Client: My target is a thioesterase from a Gammaproteobacteria bacterium, possibly just one domain: MFSTTLPIYIEHINYGHHLAHDKLITLMHEARLQFFDRLGQSEMDFYGISLIMKSLTVNYRQEAFRGDKLTFALTIREVRGSAFMLHYDIRNQHNEAIADAQIVLVGYDYGKRRVARLPDLCRQALTSQGNDA

My starting nanobody, numbered sequentially along the chain, is: QVQLQESGGGLVQAGGSLRLSCAAAGRNFWFKVMGWFRQAPGKEREFVGTMNARNDAAYYADSVKGRFIISRDNAKNTVYLQMNSLKPEDTAVYYCAATVTDLGTGEIQDYWGQGTQVTVSS

Structure prediction before any mutation:
Amino acid sequence: MFSTTLPIYIEHINYGHHLAHDKLITLMHEARLQFFDRLGQSEMDFYGISLIMKSLTVNYRQEAFRGDKLTFALTIREVRGSAFMLHYDIRNQHNEAIADAQIVLVGYDYGKRRVARLPDLCRQALTSQGNDA
Amino acid sequence: QVQLQESGGGLVQAGGSLRLSCAAAGRNFWFKVMGWFRQAPGKEREFVGTMNARNDAAYYADSVKGRFIISRDNAKNTVYLQMNSLKPEDTAVYYCAATVTDLGTGEIQDYWGQGTQVTVSS
Repeated sequence: MFSTTLPIYIEHINYGHHLAHDKLITLMHEARLQFFDRLGQSEMDFYGISLIMKSLTVNYRQEAFRGDKLTFALTIREVRGSAFMLHYDIRNQHNEAIADAQIVLVGYDYGKRRVARLPDLCRQALTSQGNDA
Repeated sequence: QVQLQESGGGLVQAGGSLRLSCAAAGRNFWFKVMGWFRQAPGKEREFVGTMNARNDAAYYADSVKGRFIISRDNAKNTVYLQMNSLKPEDTAVYYCAATVTDLGTGEIQDYWGQGTQVTVSS
């Protein structure tokens, strides 16, 4: 499991004075990039393959406000031949659930413009790290 | 086609060191990522570490971090695993793996070595 804490600034706040739903998705993206950075990987070169997002589901539990510090905890789930899932547990500084989410990431061949199989090394590395040894 | 061959395994006392080599043979390929995995008897294959070919950045499993070092020699198409401060729980068959780009087809391909036994005695 990987986690990172991101502060909520004024730029993240909507008309109703709380964290905007789309800004949460942007913060989730930053969190996953930090996770990949710790692995020495990137979205364009992830164990030898590019990744794209196939799907995103967010369950909003409670509002967040400017000055909050959100901790994003990421878990690798359901590693498959061409895809894997990242699960997010998102909590504020009081350990209250702000949201939970999951994304499906798929291997992608930009040259052929199609979904591609994750290399064996990639799938094995993800499986090992998902078990949090 | 690319073939990976590990060497350098053997018997070593706890606290000792060993260097594994993984020689790549073949034509018209570039490494994308290289890695080491291990499998102890009765256990599932376990991640040890990887190195990105682009920048030589390495990442290690927590169980070996600070003790094992991945390096490579591009002139020899060889990847190394330096194993220091060895423990009995490091006893396993060690496999090298690589993801490459086949320069003739542009395809991403996986290769695994046959494995080399490392035995750490107390």

Where does it sit?

Consultant: Against the target's helical stretch from Asp120 to Gln129 and the nearby segment from Arg38 to Gly48. Every structure and outcome here is computed, with no binder made or tested.

Client: What does A57I do in CDR2, where Ala57 has no steady contact?

Consultant: The mutant ranks about the same. Ile57 reaches the target's Gly40, but binder Asp110 loses its salt bridge to target Arg117.

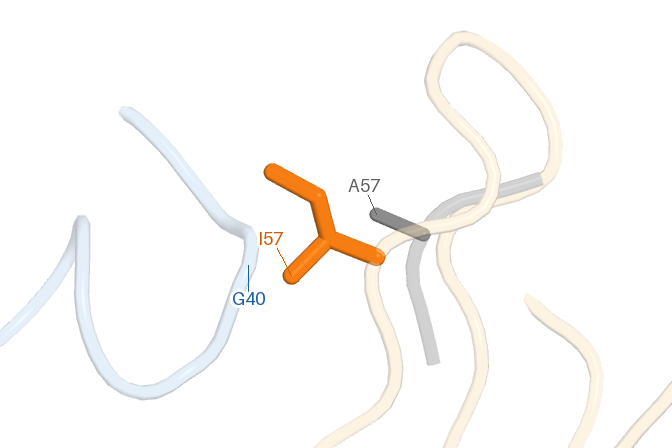
A57I beside Gly40, with the old side chain gray, the new one orange and target residues blue. In every panel, a dashed line is a polar contact in that particular model; only those that persist from model to model count as bonds in the text.

Client: And M34L, T99G and D110E together? Met34 grazes target Leu121. In CDR3, Thr99 rests on Pro119, while Asp110 pairs with Arg117, contacts Pro119 and Asp120, and hydrogen-bonds to the Asp120 backbone.

Consultant: Predicted affinity decreases, and no reliable pose emerges. Glycine may remove useful packing, but no single edit can be blamed.

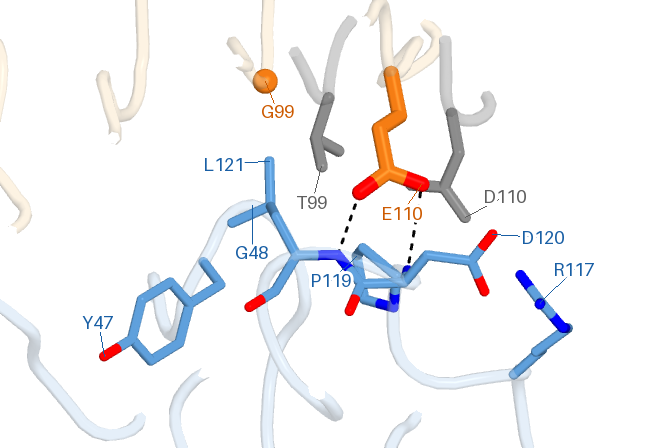
D110E and T99G near target Arg117, Pro119, Asp120 and Leu121.

Client: Thr50 in CDR2 lies against target Tyr47. What about T50L?

Consultant: It ranks far worse, with no dependable placement. Leucine may be too large for that space.

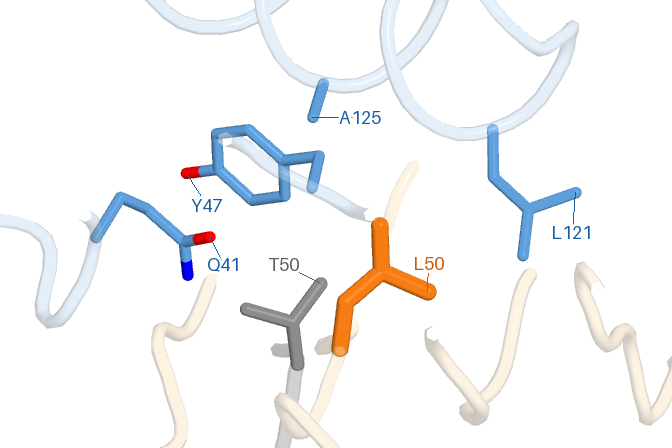
T50L with target Gln41, Tyr47, Leu121 and Ala125.

Client: Does M34F alter CDR1's glancing contact with target Leu121?

Consultant: Predicted binding holds steady. Phe34 still only brushes Leu121, so the ring seems to add little. Binder Asn52 loses its hydrogen bond to target Gln41.

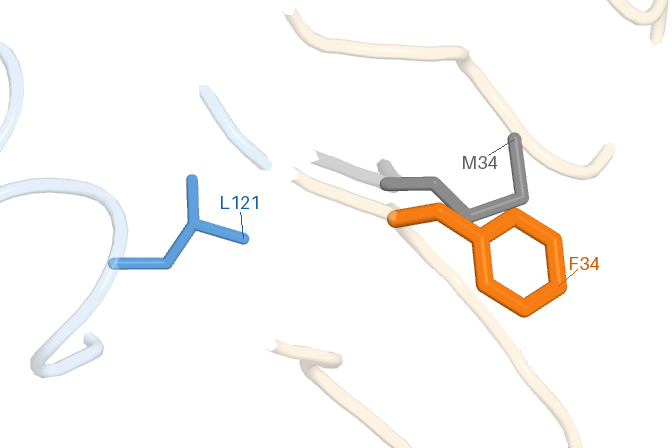
M34F beside target Leu121.

Client: Ile108 in CDR3 skims target Gly48, Ile49 and Pro119. How does I108V fare?

Consultant: It ties with the working design. Valine skims only Gly48 and Pro119, and the Asn52 bond to Gln41 goes again, apparently at little cost.

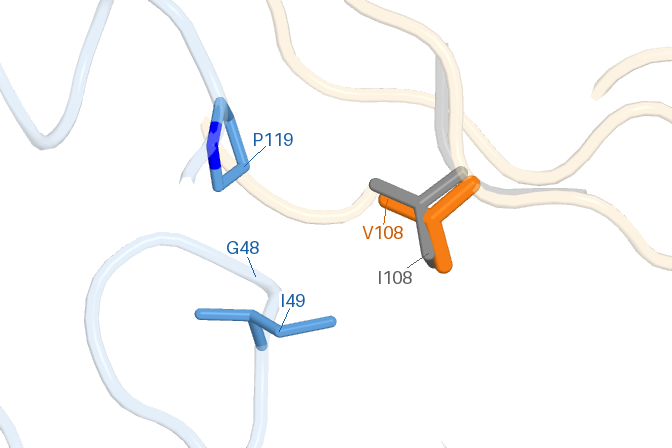
I108V near target Gly48, Ile49 and Pro119.

Client: Suppose I combine K32N, T50I and R54F. The old residues touch target Gly48, touch Tyr47 and form a salt bridge with Asp45, respectively.

Consultant: That mutant is predicted to bind much more weakly, and its pose is uncertain. Crowding at position 50 would fit the leucine result, though the other edits may contribute.

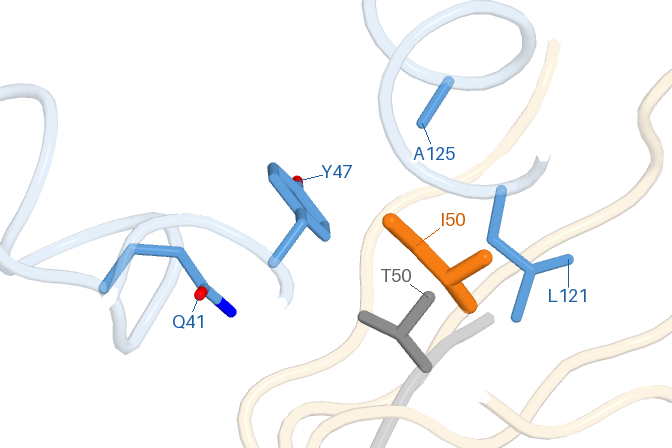
T50I with target Gln41, Tyr47, Leu121 and Ala125.

Client: What of G35P, where the CDR1 glycine just reaches target Leu121?

Consultant: Predicted affinity decreases sharply, leaving no trustworthy pose. Proline adds bulk and restricts the backbone, and either could disturb the fit.

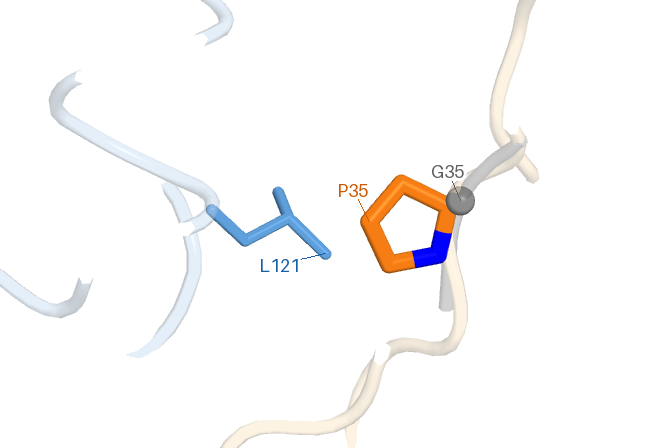
G35P overlaid on the working design's pose, beside target Leu121.

Client: Asp110 sits between the target's positive Arg117 and negative Asp120. What happens with D110K?

Consultant: The mutant ranks far worse and finds no convincing position. Lysine might complement Asp120, but it cannot accept a backbone hydrogen bond as aspartate does, which may matter more.

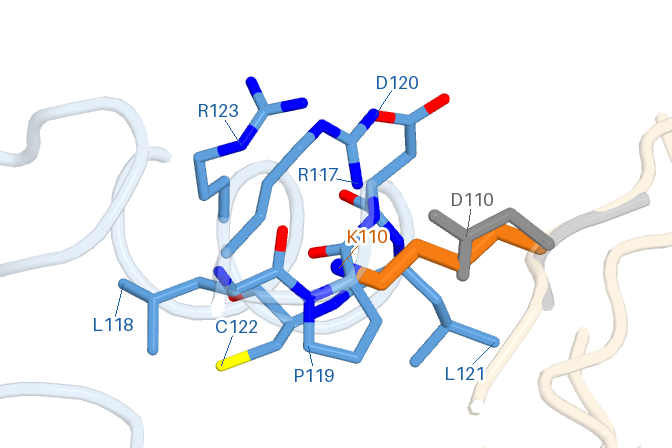
D110K overlaid on the working design's pose, with target Arg117 through Arg123.

Client: And T99V, at the threonine resting on target Pro119?

Consultant: It is predicted to strengthen binding and becomes the working design. Val99 contacts Gly48 and Leu121 as well as Pro119. Swapping a hydroxyl for a methyl keeps the shape and probably suits this nonpolar patch. Binder Trp112 also gains a hydrogen bond to target Asp120, while Asp110 loses its Arg117 salt bridge.

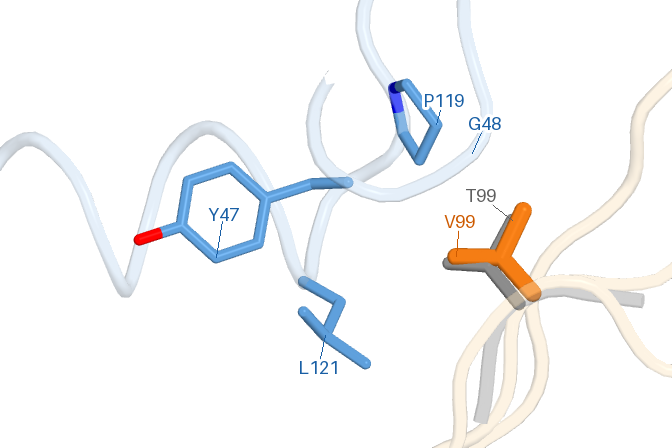
T99V among target Tyr47, Gly48, Pro119 and Leu121.

Client: With Val99 in place, what does M34F do? Met34 still grazes target Leu121.

Consultant: The ranking hardly moves. Phe34 stays marginal, and binder Asn52 loses its hydrogen bonds to target Gly40 and Gln41 without an evident penalty.

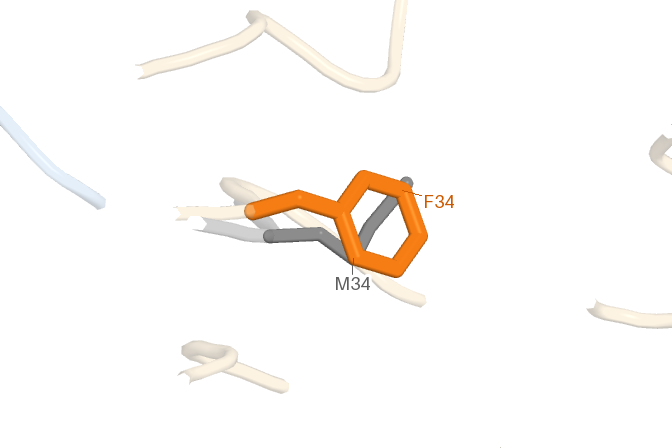
M34F, with no target residue close enough to draw.

Client: How about G35L, at the glycine bordering target Leu121?

Consultant: It is predicted to weaken binding greatly, with no settled pose. Alongside proline, this suggests there is little room for a side chain.

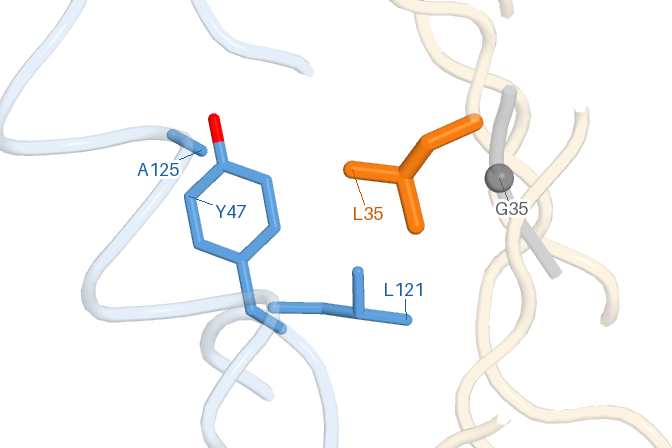
G35L with target Tyr47, Leu121 and Ala125.

Client: Asp110 still contacts target Pro119 and Asp120 and bonds to the latter's backbone. What about D110M?

Consultant: It ranks far worse. Met110 keeps that packing and adds Leu121, and binder Tyr59 gains a hydrogen bond to target Gln129. But position 110 loses its backbone bond, probably the main cost, while Asn52 lets go of target Gln41 and Tyr59 of Gly40.

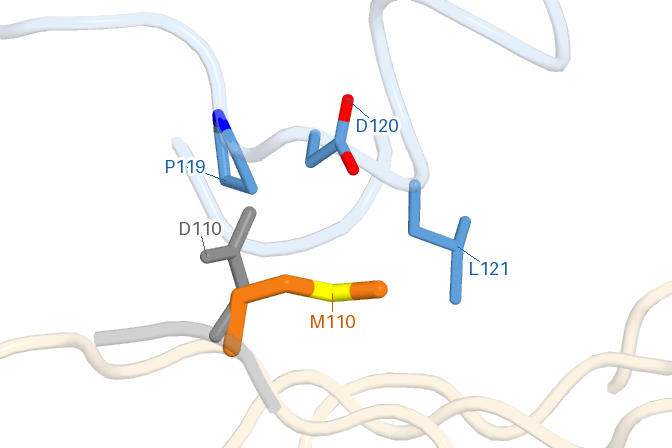
D110M against target Pro119, Asp120 and Leu121.

Client: Consider N52L, Y59Q and D110K. In CDR2, Asn52 hydrogen-bonds to target Gln41 and the Gly40 backbone, and Tyr59 lies on Leu39 and Gly40. Asp110 holds the Asp120 backbone.

Consultant: Predicted affinity decreases steeply, and the placement is unreliable. D110K alone has that effect in the starting design, so this says little about the other edits.

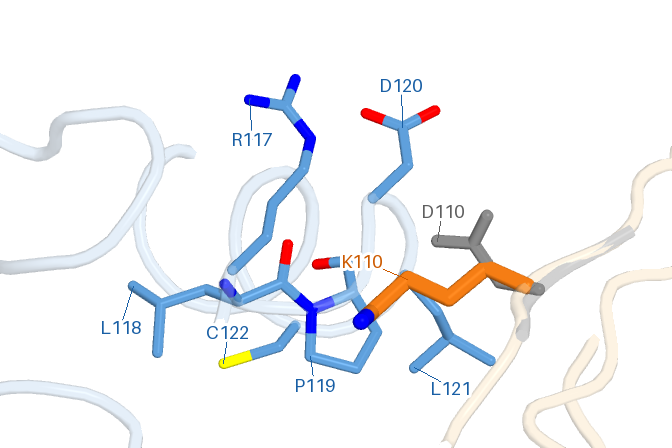
D110K overlaid on the working design's pose, with target Arg117 through Cys122.

Client: What about Y59S, A98I and T105L? Tyr59 covers target Leu39 and Gly40, while CDR3's Ala98 and Thr105 brush Leu121 and Lys112, respectively.

Consultant: The mutant ranks level with the working design. Ser59 trades ring packing for a hydrogen bond to the Leu39 backbone, perhaps an even exchange. Ile98 and Leu105 remain peripheral.

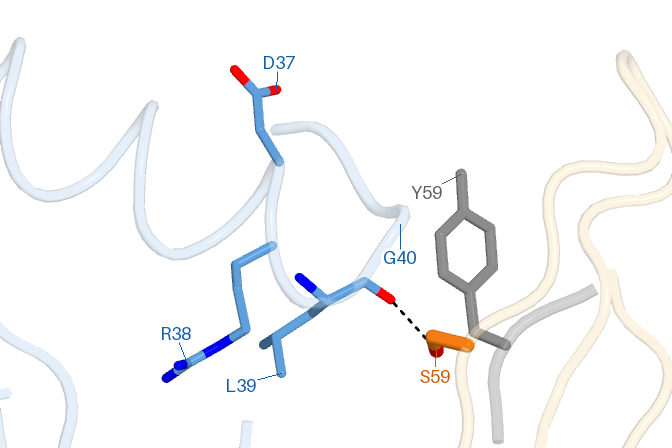
Y59S beside target Asp37, Arg38, Leu39 and Gly40.

Client: And R54M, Y59L and D110P? They replace the partners of target Asp45, of Leu39 and Gly40, and of Pro119 and Asp120.

Consultant: Binding is predicted to be far weaker, with no credible pose. Losing Asp110's backbone bond is a plausible cause, though the edits cannot be separated.

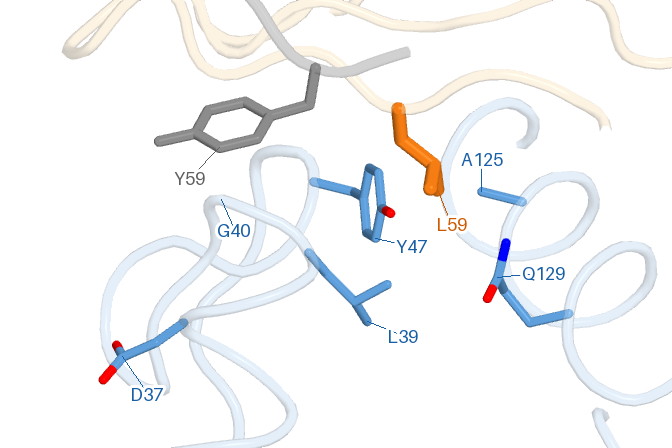
Y59L with target Leu39, Gly40, Tyr47 and Gln129.

Client: Val99 nestles against target Gly48, Pro119 and Leu121. What does V99K do?

Consultant: The mutant ranks far worse and has no well-defined placement. A long, charged side chain probably fits poorly in this nonpolar spot.

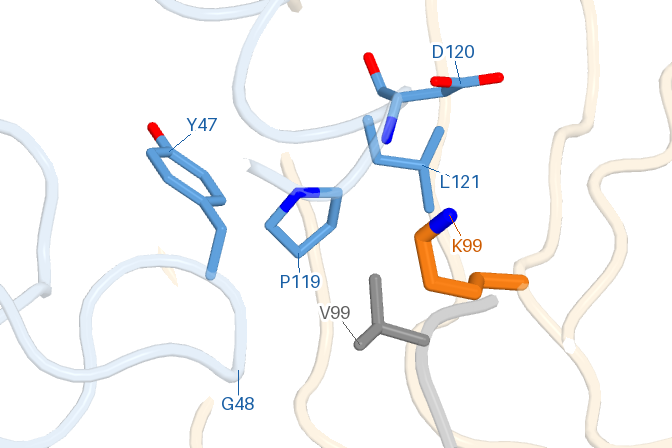
V99K among target Gly48, Pro119, Asp120 and Leu121.

Client: Does Y59F matter, given the tyrosine's contact with target Leu39 and Gly40?

Consultant: Predicted affinity is essentially unchanged. Phe59 keeps the same packing, so the hydroxyl looks dispensable.

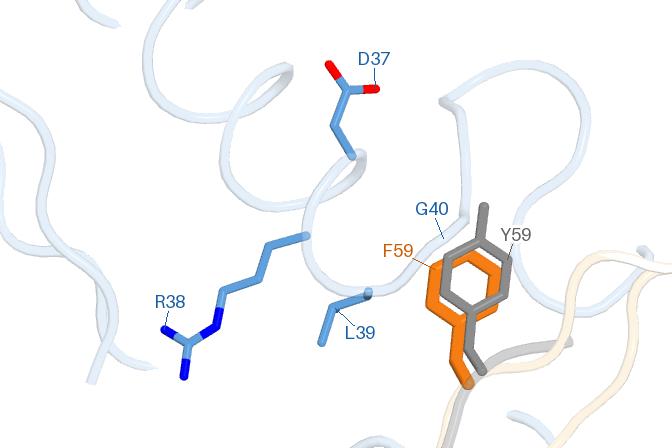
Y59F beside target Asp37, Arg38, Leu39 and Gly40.

Client: What about W30R, R54A and D56G? Arg54 pairs with target Asp45, while Trp30 in CDR1 and Asp56 in CDR2 have no steady contact.

Consultant: This mutant is predicted to bind more tightly and becomes the working design. None of the new residues steadily touches the target, but binder Lys32 takes over the Asp45 salt bridge. Tyr59 gains target Arg38 and Ile108 settles onto Gly48, while Asn52 loses Gln41, Tyr59 loses Gly40 and Val99 loses Gly48. The benefit may come from loops shifting, and no single edit can take the credit.

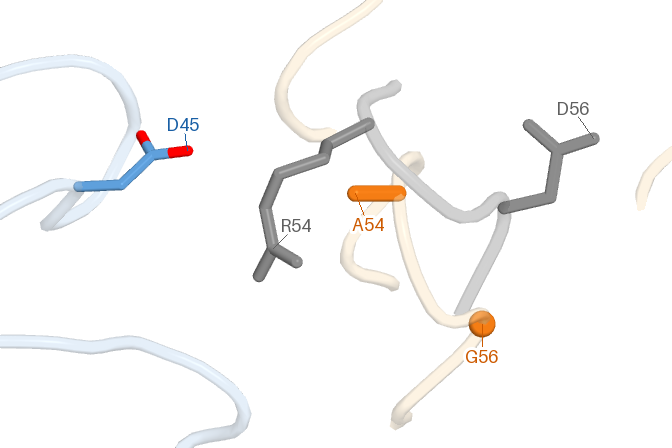
R54A and D56G near target Asp45.

Client: Which design is best overall?

Consultant: That one, carrying W30R, R54A, D56G and T99V. It ranks far better than the start, and its predicted interface is confident: QVQLQESGGGLVQAGGSLRLSCAAAGRNFRFKVMGWFRQAPGKEREFVGTMNAANGAAYYADSVKGRFIISRDNAKNTVYLQMNSLKPEDTAVYYCAAVVTDLGTGEIQDYWGQGTQVTVSS

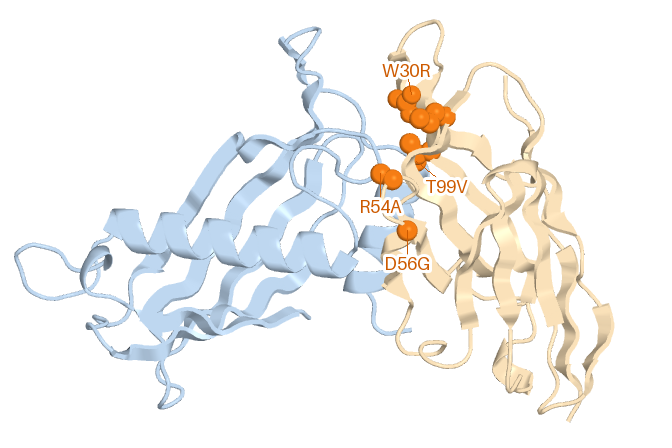
The whole final complex, with the target pale blue, the binder pale orange and changed side chains as orange spheres.

Client: So what does this target want from a binder?

Consultant: The predictions favor nonpolar cover for the target's Leu121, supplied by binder Val33, Phe37, Ala97 and Val99. Position 99, which also meets Pro119, does best with compact, hydrophobic valine. Framework Phe47 and Trp112 extend the contact along the target helix.

Among polar contacts, they favor Asp110 bonding to the target's Asp120 backbone, since every mutant replacing it ranks worse. Binder Lys32 and Glu107 pair with target Asp45 and Lys112, and Asn52 bonds to the Gly40 backbone, though no edit isolates their worth. Position 59 tolerates phenylalanine, and the edits at 34, 57 and 108 change little.

The models argue against bulk at binder positions 35 and 50, lysine at 99, and trading Asp110's hydrogen bond for extra hydrophobic packing.